Any binder for flavin reductase from Enterobacter agglomerans must pay for the water it displaces, and the site in question mixes greasy side chains with polar and charged ones across strands, loops and a bit of helix. The problem is to cover the former without stranding the latter. All structures and outcomes here are computed, and none has been tested by experiment.

The target sequence is: MLEKNAFRDAMSNLPTGVNIVTSVGPFGSAACTVSSFCSVTDVPPTILVCINRSSKSNQVIKDNGSLCVSILAENQSSIAVYCANHQSSVQERLASFDKEVMVTGSPAVLDSVCNLDCIVDNIVESGTHSVFFCKVISTRICESREALIYYRRNYHRIPGVFLPNM

The starting design, a 73-residue minibinder, is: MVKLSKEFEEILEKLDDDDEEDKKFKEKLERVIDWVEENKPKRQRFYALKNKGKKYLITVLVDEDRTIDIKEI

This is the structural model for those sequences.
Amino acid sequence: MLEKNAFRDAMSNLPTGVNIVTSVGPFGSAACTVSSFCSVTDVPPTILVCINRSSKSNQVIKDNGSLCVSILAENQSSIAVYCANHQSSVQERLASFDKEVMVTGSPAVLDSVCNLDCIVDNIVESGTHSVFFCKVISTRICESREALIYYRRNYHRIPGVFLPNM
Amino acid sequence: MVKLSKEFEEILEKLDDDDEEDKKFKEKLERVIDWVEENKPKRQRFYALKNKGKKYLITVLVDEDRTIDIKEI
Repeated sequence: MLEKNAFRDAMSNLPTGVNIVTSVGPFGSAACTVSSFCSVTDVPPTILVCINRSSKSNQVIKDNGSLCVSILAENQSSIAVYCANHQSSVQERLASFDKEVMVTGSPAVLDSVCNLDCIVDNIVESGTHSVFFCKVISTRICESREALIYYRRNYHRIPGVFLPNM
Repeated sequence: MVKLSKEFEEILEKLDDDDEEDKKFKEKLERVIDWVEENKPKRQRFYALKNKGKKYLITVLVDEDRTIDIKEI
């Protein structure tokens, strides 16, 4: 069986966006940093996020049945660090960024690249994590923002040079 | 006082207080009602709940009465 740190080392070589998953509703509040995020299909518009089952955010999202994904901008790495810190409370995390409430009531990180407001459709349990399949019901895009990248355990911005033939 | 849609009231009436799953579901529905009364959301809200393998979309409408609706999905 592959050792846990060897797996983490391998996965650090996958460049990812950096996302905040939030949920505020009748069953509580959630805010956490997530890199395990991808689109699934566009008919219907579906994404997934993976959240540790030991996190309080996991159960809150299950109970509320809604969440927002905020794809962070290059100048928002401090939000990512804060919302990933095991010592920070959900209240502290939510206070660490300016926000706008989406259609579901979930708070979106203001001035991020993109916000995806979602209803949870299906949940699959896998080892230490839950995979939340979510239908996207509204979006917001800030076209003037460039995405924050996480790669080899460091935060990066996208370089300003396009490859030819684009 | 929030208003419950006809569908919401019908589901509440059908829940069996002696069934543990129905009892827990009723508690969740009542928590949604209490939350809406307390927080008085100014925009429409959507929440998803489960009972006995069925999924329900809860919609909080921002109308004159702040109506709470429910629909099996």

The first variant, R45S+Y47H, is predicted to perform far better than the start. Both changes lie in the binder's second strand, and the start has no reliably placed complex to compare with. Now H47 rests against target P26 and hydrogen-bonds to the backbone of target N64, while S45 only grazes target V103, T104 and G105. Smaller side chains may let the strand come close, though I cannot divide the credit. This variant becomes the incumbent.

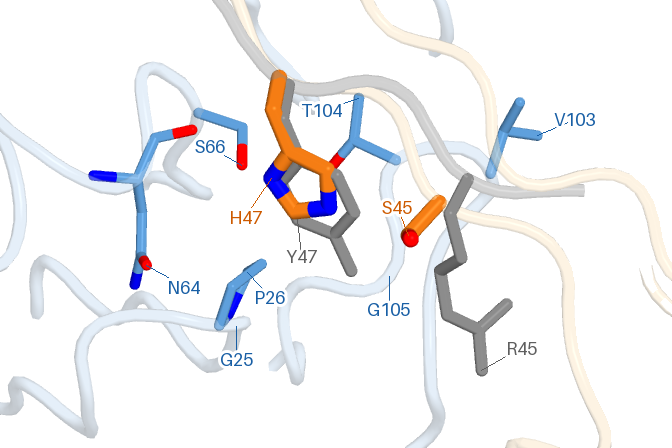
R45S+Y47H is shown near target P26, N64 and V103 to G105, with old side chains in gray, new ones in orange and target residues in blue. Each close-up shows one of several predicted models, with close polar atoms joined by dashes; the description keeps to bonds found in a majority of the models.

I'd call K28R, in the binder's second helix, neutral for predicted binding. Like lysine, arginine lies against target F27 and forms a salt bridge with target D63, and it adds a hydrogen bond to the D63 backbone. Meanwhile binder K50 loses its hydrogen bond to target N122, which may offset the gain. The incumbent stays.

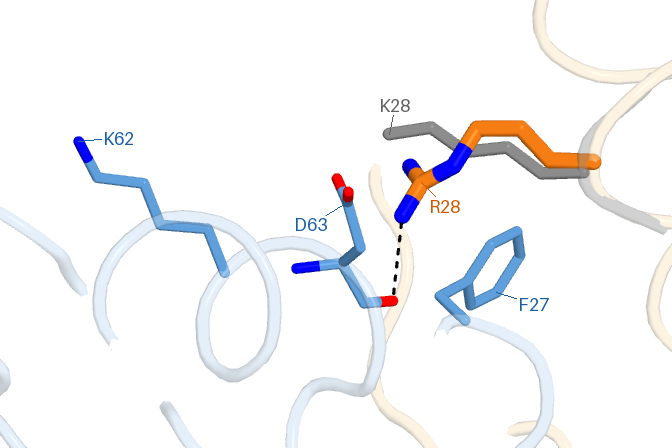
K28R is shown with target F27, K62 and D63.

R31F, on the same helix, is judged far worse in predicted binding. Arginine lies against target F27 and hydrogen-bonds to the backbone of P26, whereas phenylalanine touches both but has nothing to donate. Binder W35 also loses its bond to the target G25 backbone, F46 leaves target I137, and the backbone bond between binder A48 and target G65 goes. I infer that the arginine helps position the whole interface.

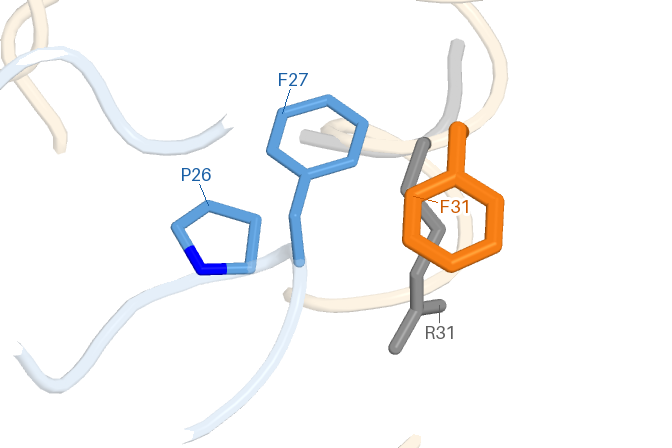
R31F is shown with target P26 and F27.

The model suggests that R31W+A48E severely hinders recognition of the target. No dependable pose remains. The pair replaces the arginine at the target's P26 loop and puts an acid where the binder's second-strand alanine fits against target G65. Either could be responsible, although R31F already shows that an aromatic ring can be costly at 31.

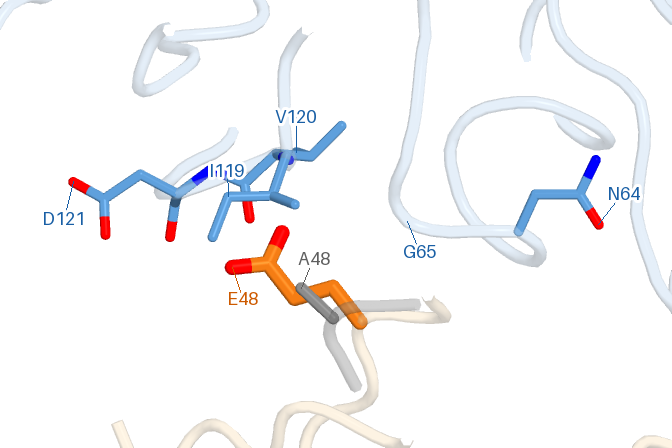
A48E is shown with the variant laid onto the earlier design's pose, near target N64, G65 and I119 to D121.

H47R+K55T is predicted to perform far worse than the incumbent, and it too cannot be placed with confidence. It removes the histidine that bridges target P26 and N64, along with a lysine in the binder's third strand that grips target D121 by both side chain and backbone. Threonine cannot form that salt bridge, and arginine may be too long for the histidine's place, but the effects are not separable.

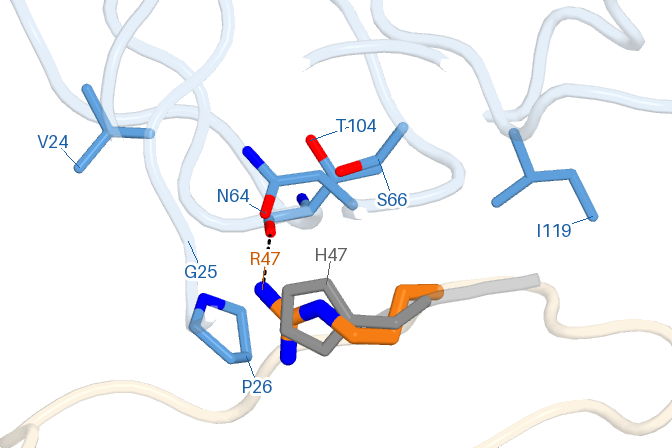
H47R is shown among target V24 to P26, N64, S66, T104 and I119.

I'd call Q44L, in the loop before the binder's second strand, a heavy loser for predicted binding. Glutamine merely brushes target V103 to G105, and leucine is just as marginal, so the local contacts do not explain it. Farther away, binder F46 gains target I119, but the K28 salt bridge to target D63 and the bonds from binder A48 to G65 and K50 to N122 all disappear. The loop may influence how the binder sits.

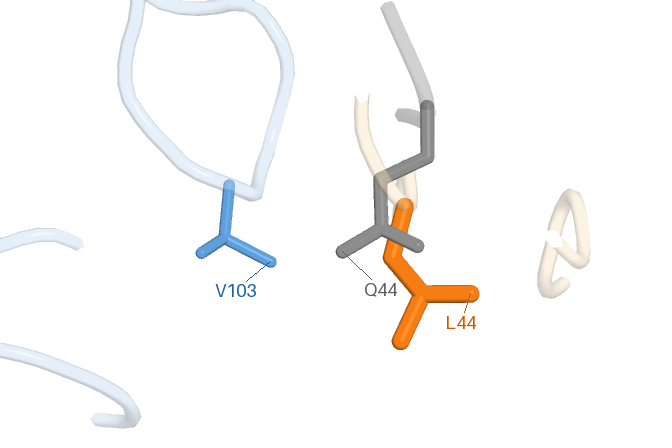
Q44L is shown beside target V103.

F46L is judged better in predicted binding and becomes the incumbent. The backbone of this second-strand position keeps its hydrogen bonds to target S66 and T104. Phenylalanine lies against target V103, T104 and I137, while leucine settles on T104 and I119. The smaller, more flexible hydrophobe seems to suit this patch, and the gain comes despite the loss of binder K50's bond to target N122.

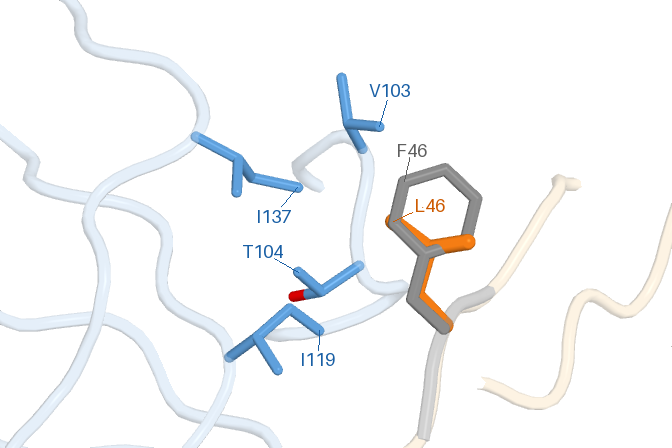
F46L is shown with target V103, T104, I119 and I137.

The model suggests that L46T+H47Q greatly weakens recognition. Threonine still touches target I119, but the backbone bonds to S66 and T104 are gone. Glutamine contacts target P26 and N64 without the histidine's hydrogen bond. Binder R31 and A48 lose their bonds to the target backbone too, and binder R43 moves from target V101 to V103. It looks as though the strand has slipped, through either change or both.

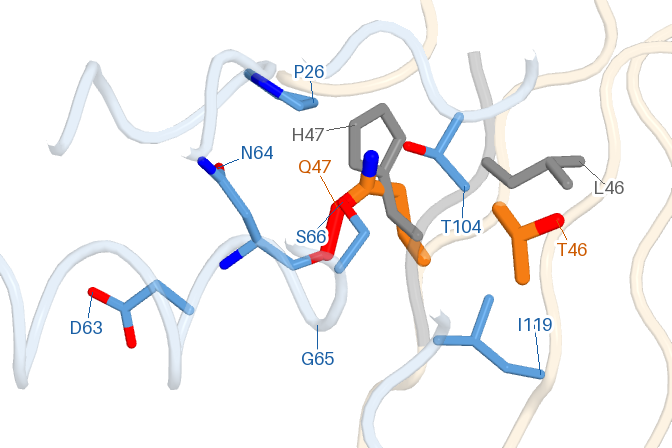
L46T+H47Q is shown with target P26, D63 to S66, T104 and I119.

K28R+R43H is predicted to perform better than the incumbent and replaces it. R28 again keeps target F27 and the D63 salt bridge while adding a bond to the D63 backbone. In the binder's loop, histidine rests on target V101, as arginine does. K28R alone was neutral earlier, so the gain might come from H43, or from R28 now that there is no K50 bond left to lose.

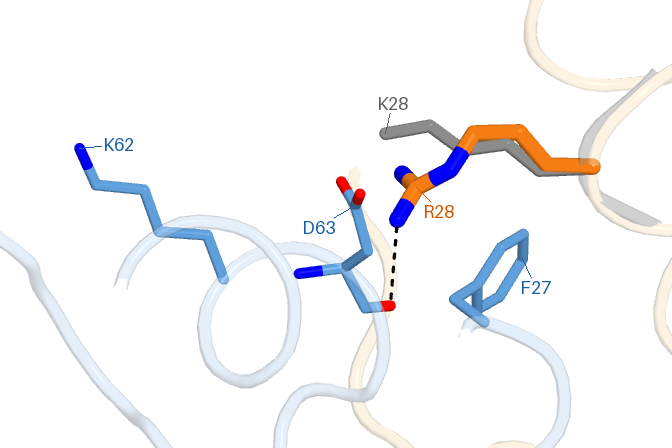
K28R is shown with target F27, K62 and D63.

I'd call R28E+L57V a loser for predicted binding. Glutamate still lies against target F27, but it gives up the salt bridge and backbone bond to D63 and brings like charges together. In the binder's third strand, valine hardly reaches target I119, which leucine covers. Both are plausible costs, and a new contact between binder L46 and target V103 does not make up for them.

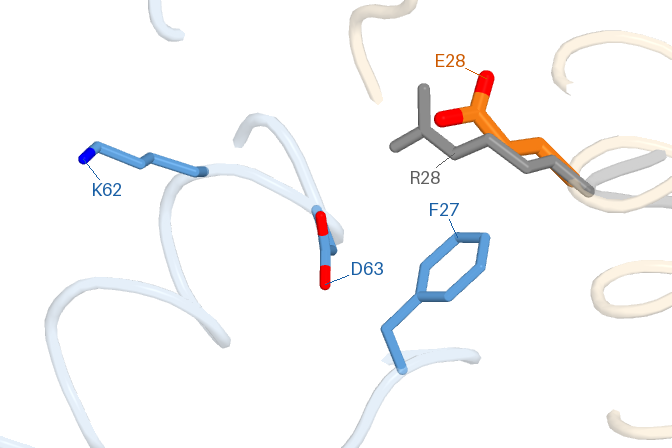
R28E is shown with target F27, K62 and D63.

R28V+W35Y is also judged worse in predicted binding. Valine keeps target F27 but offers D63 nothing. Farther along the binder's helix, tyrosine covers target G25 and P26 as tryptophan does, but lacks the indole NH that presumably makes the bond to the G25 backbone. Binder H47 also loses a hydrogen bond to target S66 that it makes in the incumbent. Both changes preserve packing while shedding polar contacts.

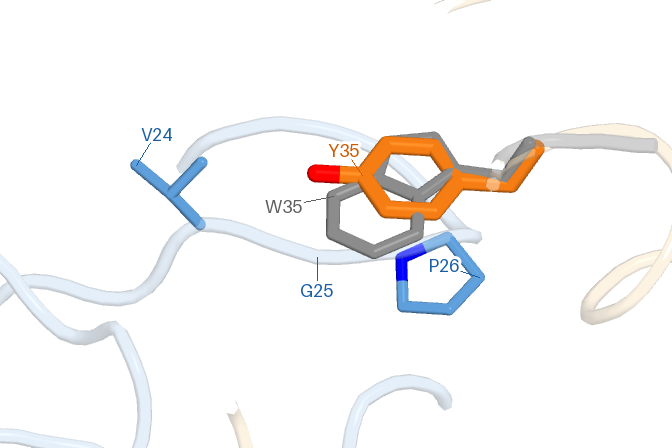
W35Y is shown with target V24, G25 and P26.

The model suggests that R28N+A48R leaves recognition about the same, so the incumbent stands. Asparagine keeps only target F27. At 48, the backbone bond moves from target G65 to N64, and the arginine lies against G65 and I119 and bonds to the V120 backbone. Binder R31, L49 and K55 gain contacts with target P26, F27 and N122, respectively. These may compensate for losing D63, which suggests that the salt bridge is replaceable.

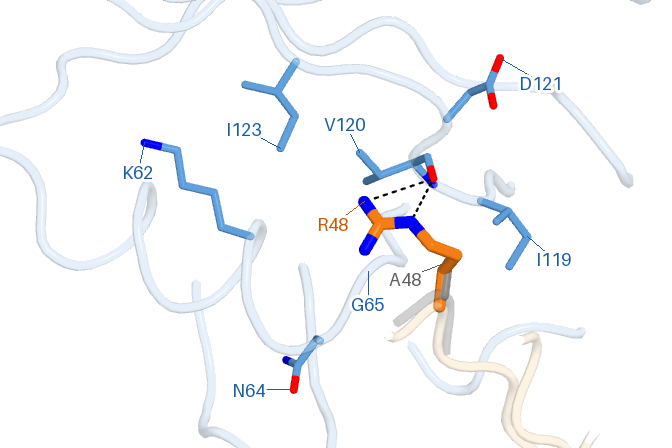
A48R is shown with target K62, N64, G65, I119 to D121 and I123.

L46V+H47M is predicted to perform far worse than the incumbent. Valine retains leucine's backbone bonds and packing and adds target V103, and binder Q44 gains a backbone bond to target G105. Methionine, however, keeps only target P26, dropping the bonds to N64 and S66, and binder A48 loses its bond to G65. The contacts point toward the missing histidine, although this pair cannot prove it.

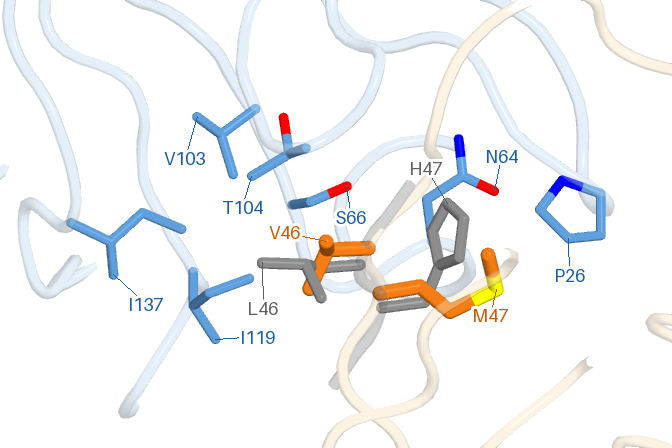
L46V+H47M is shown with target P26, N64, S66, V103, T104, I119 and I137.

I'd call H47P a heavy loser for predicted binding. Proline only skims target F27 and D63 to G65, with none of the histidine's bonds. Its neighbours suffer too, as binder L46 loses its bond to target S66 and its packing on T104, and A48 its bond to G65, though L49 gains target F27. Proline lacks a backbone NH and distorts strands, so this probably tests the backbone as much as the side chain.

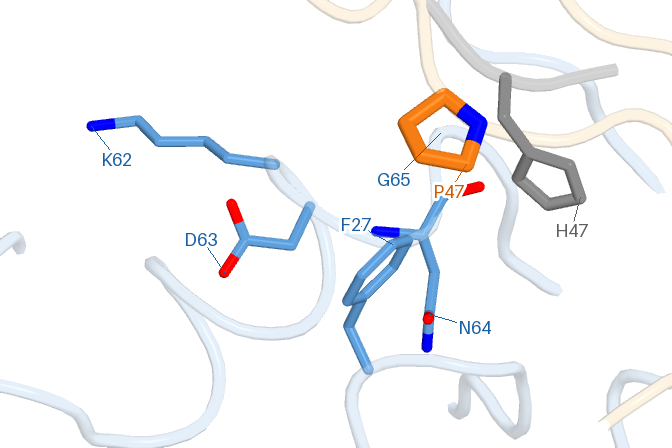
H47P is shown with the old binder laid onto the new pose, near target F27 and K62 to G65.

L46Y+H47W is judged far worse in predicted binding. Tyrosine keeps the backbone bonds at 46 but trades target I119 for V103. Tryptophan spreads over target G25, P26 and N64 and bonds to the V24 backbone instead of N64 and S66. Binder A48 switches its backbone partner from G65 to N64, and L49 picks up target F27. Contacts are plentiful, but the larger rings probably push the strand out of its preferred seat.

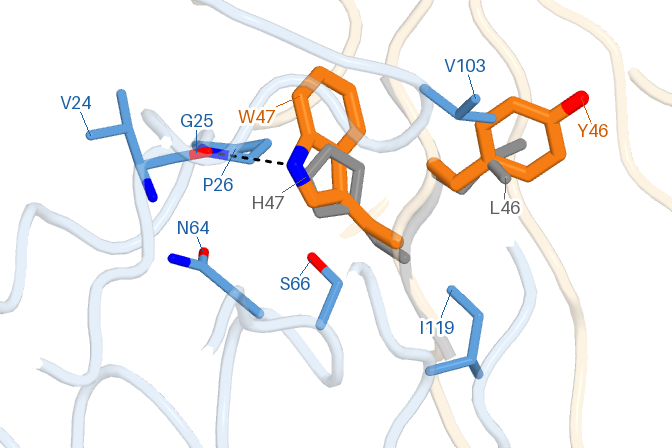
L46Y+H47W is shown with target V24 to P26, N64, S66, V103 and I119.

The model suggests that S45N makes little difference to recognition, and it is not kept. Asparagine, like serine, only grazes target V103 to G105, now brushing V24 as well, while binder L46 loses its packing on target I119. This second-strand position seems to accept either small polar residue.

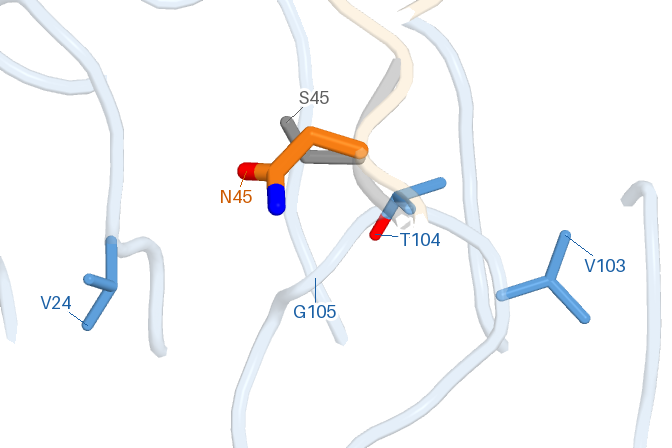
S45N is shown with target V24 and V103 to G105.

The best design overall carries K28R+R43H+S45 in place of R45, together with F46L+Y47H. It has a confidently modelled interface and is predicted to bind far better than the start.

Its sequence is: MVKLSKEFEEILEKLDDDDEEDKKFKERLERVIDWVEENKPKHQSLHALKNKGKKYLITVLVDEDRTIDIKEI

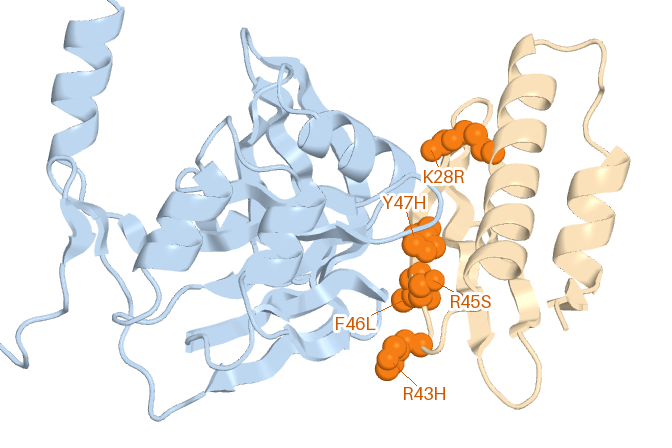
The final complex is shown with the target in pale blue, the binder in pale orange and side chains that differ from the start as orange spheres.

The predictions favor a binder whose second strand, at 46 to 48, hydrogen-bonds to target S66, T104 and G65. Leucine is preferred to phenylalanine at 46, against target T104 and I119. Histidine suits 47, where it can lie on target P26 while bonding to N64 and S66. Every variant that replaces it fares far worse, though only proline is tried alone. Alanine fits at 48, and arginine is tolerated there alongside R28N.

On the binder's helix, the predictions favor side chains that both cover the target's G25 to F27 loop and donate hydrogen bonds to its backbone, namely R31 and W35, with V32 adding hydrophobic contact. A basic residue at 28 complements target D63. Around the edges, binder K55 pairs with target D121, L57 covers I119 and H43 rests on V101, though none of these is tested alone. Position 45 does well with a small polar residue, and 44 with glutamine.

The things to avoid are aromatic rings at 31, leucine at 44, proline at 47 and, on the weaker evidence of paired changes, acids at 28 or 48 and bulky rings at 46 and 47 together. Above all, the predictions favor keeping the hydrogen bonds to the target's backbone, since extra packing repeatedly fails to make up for their loss.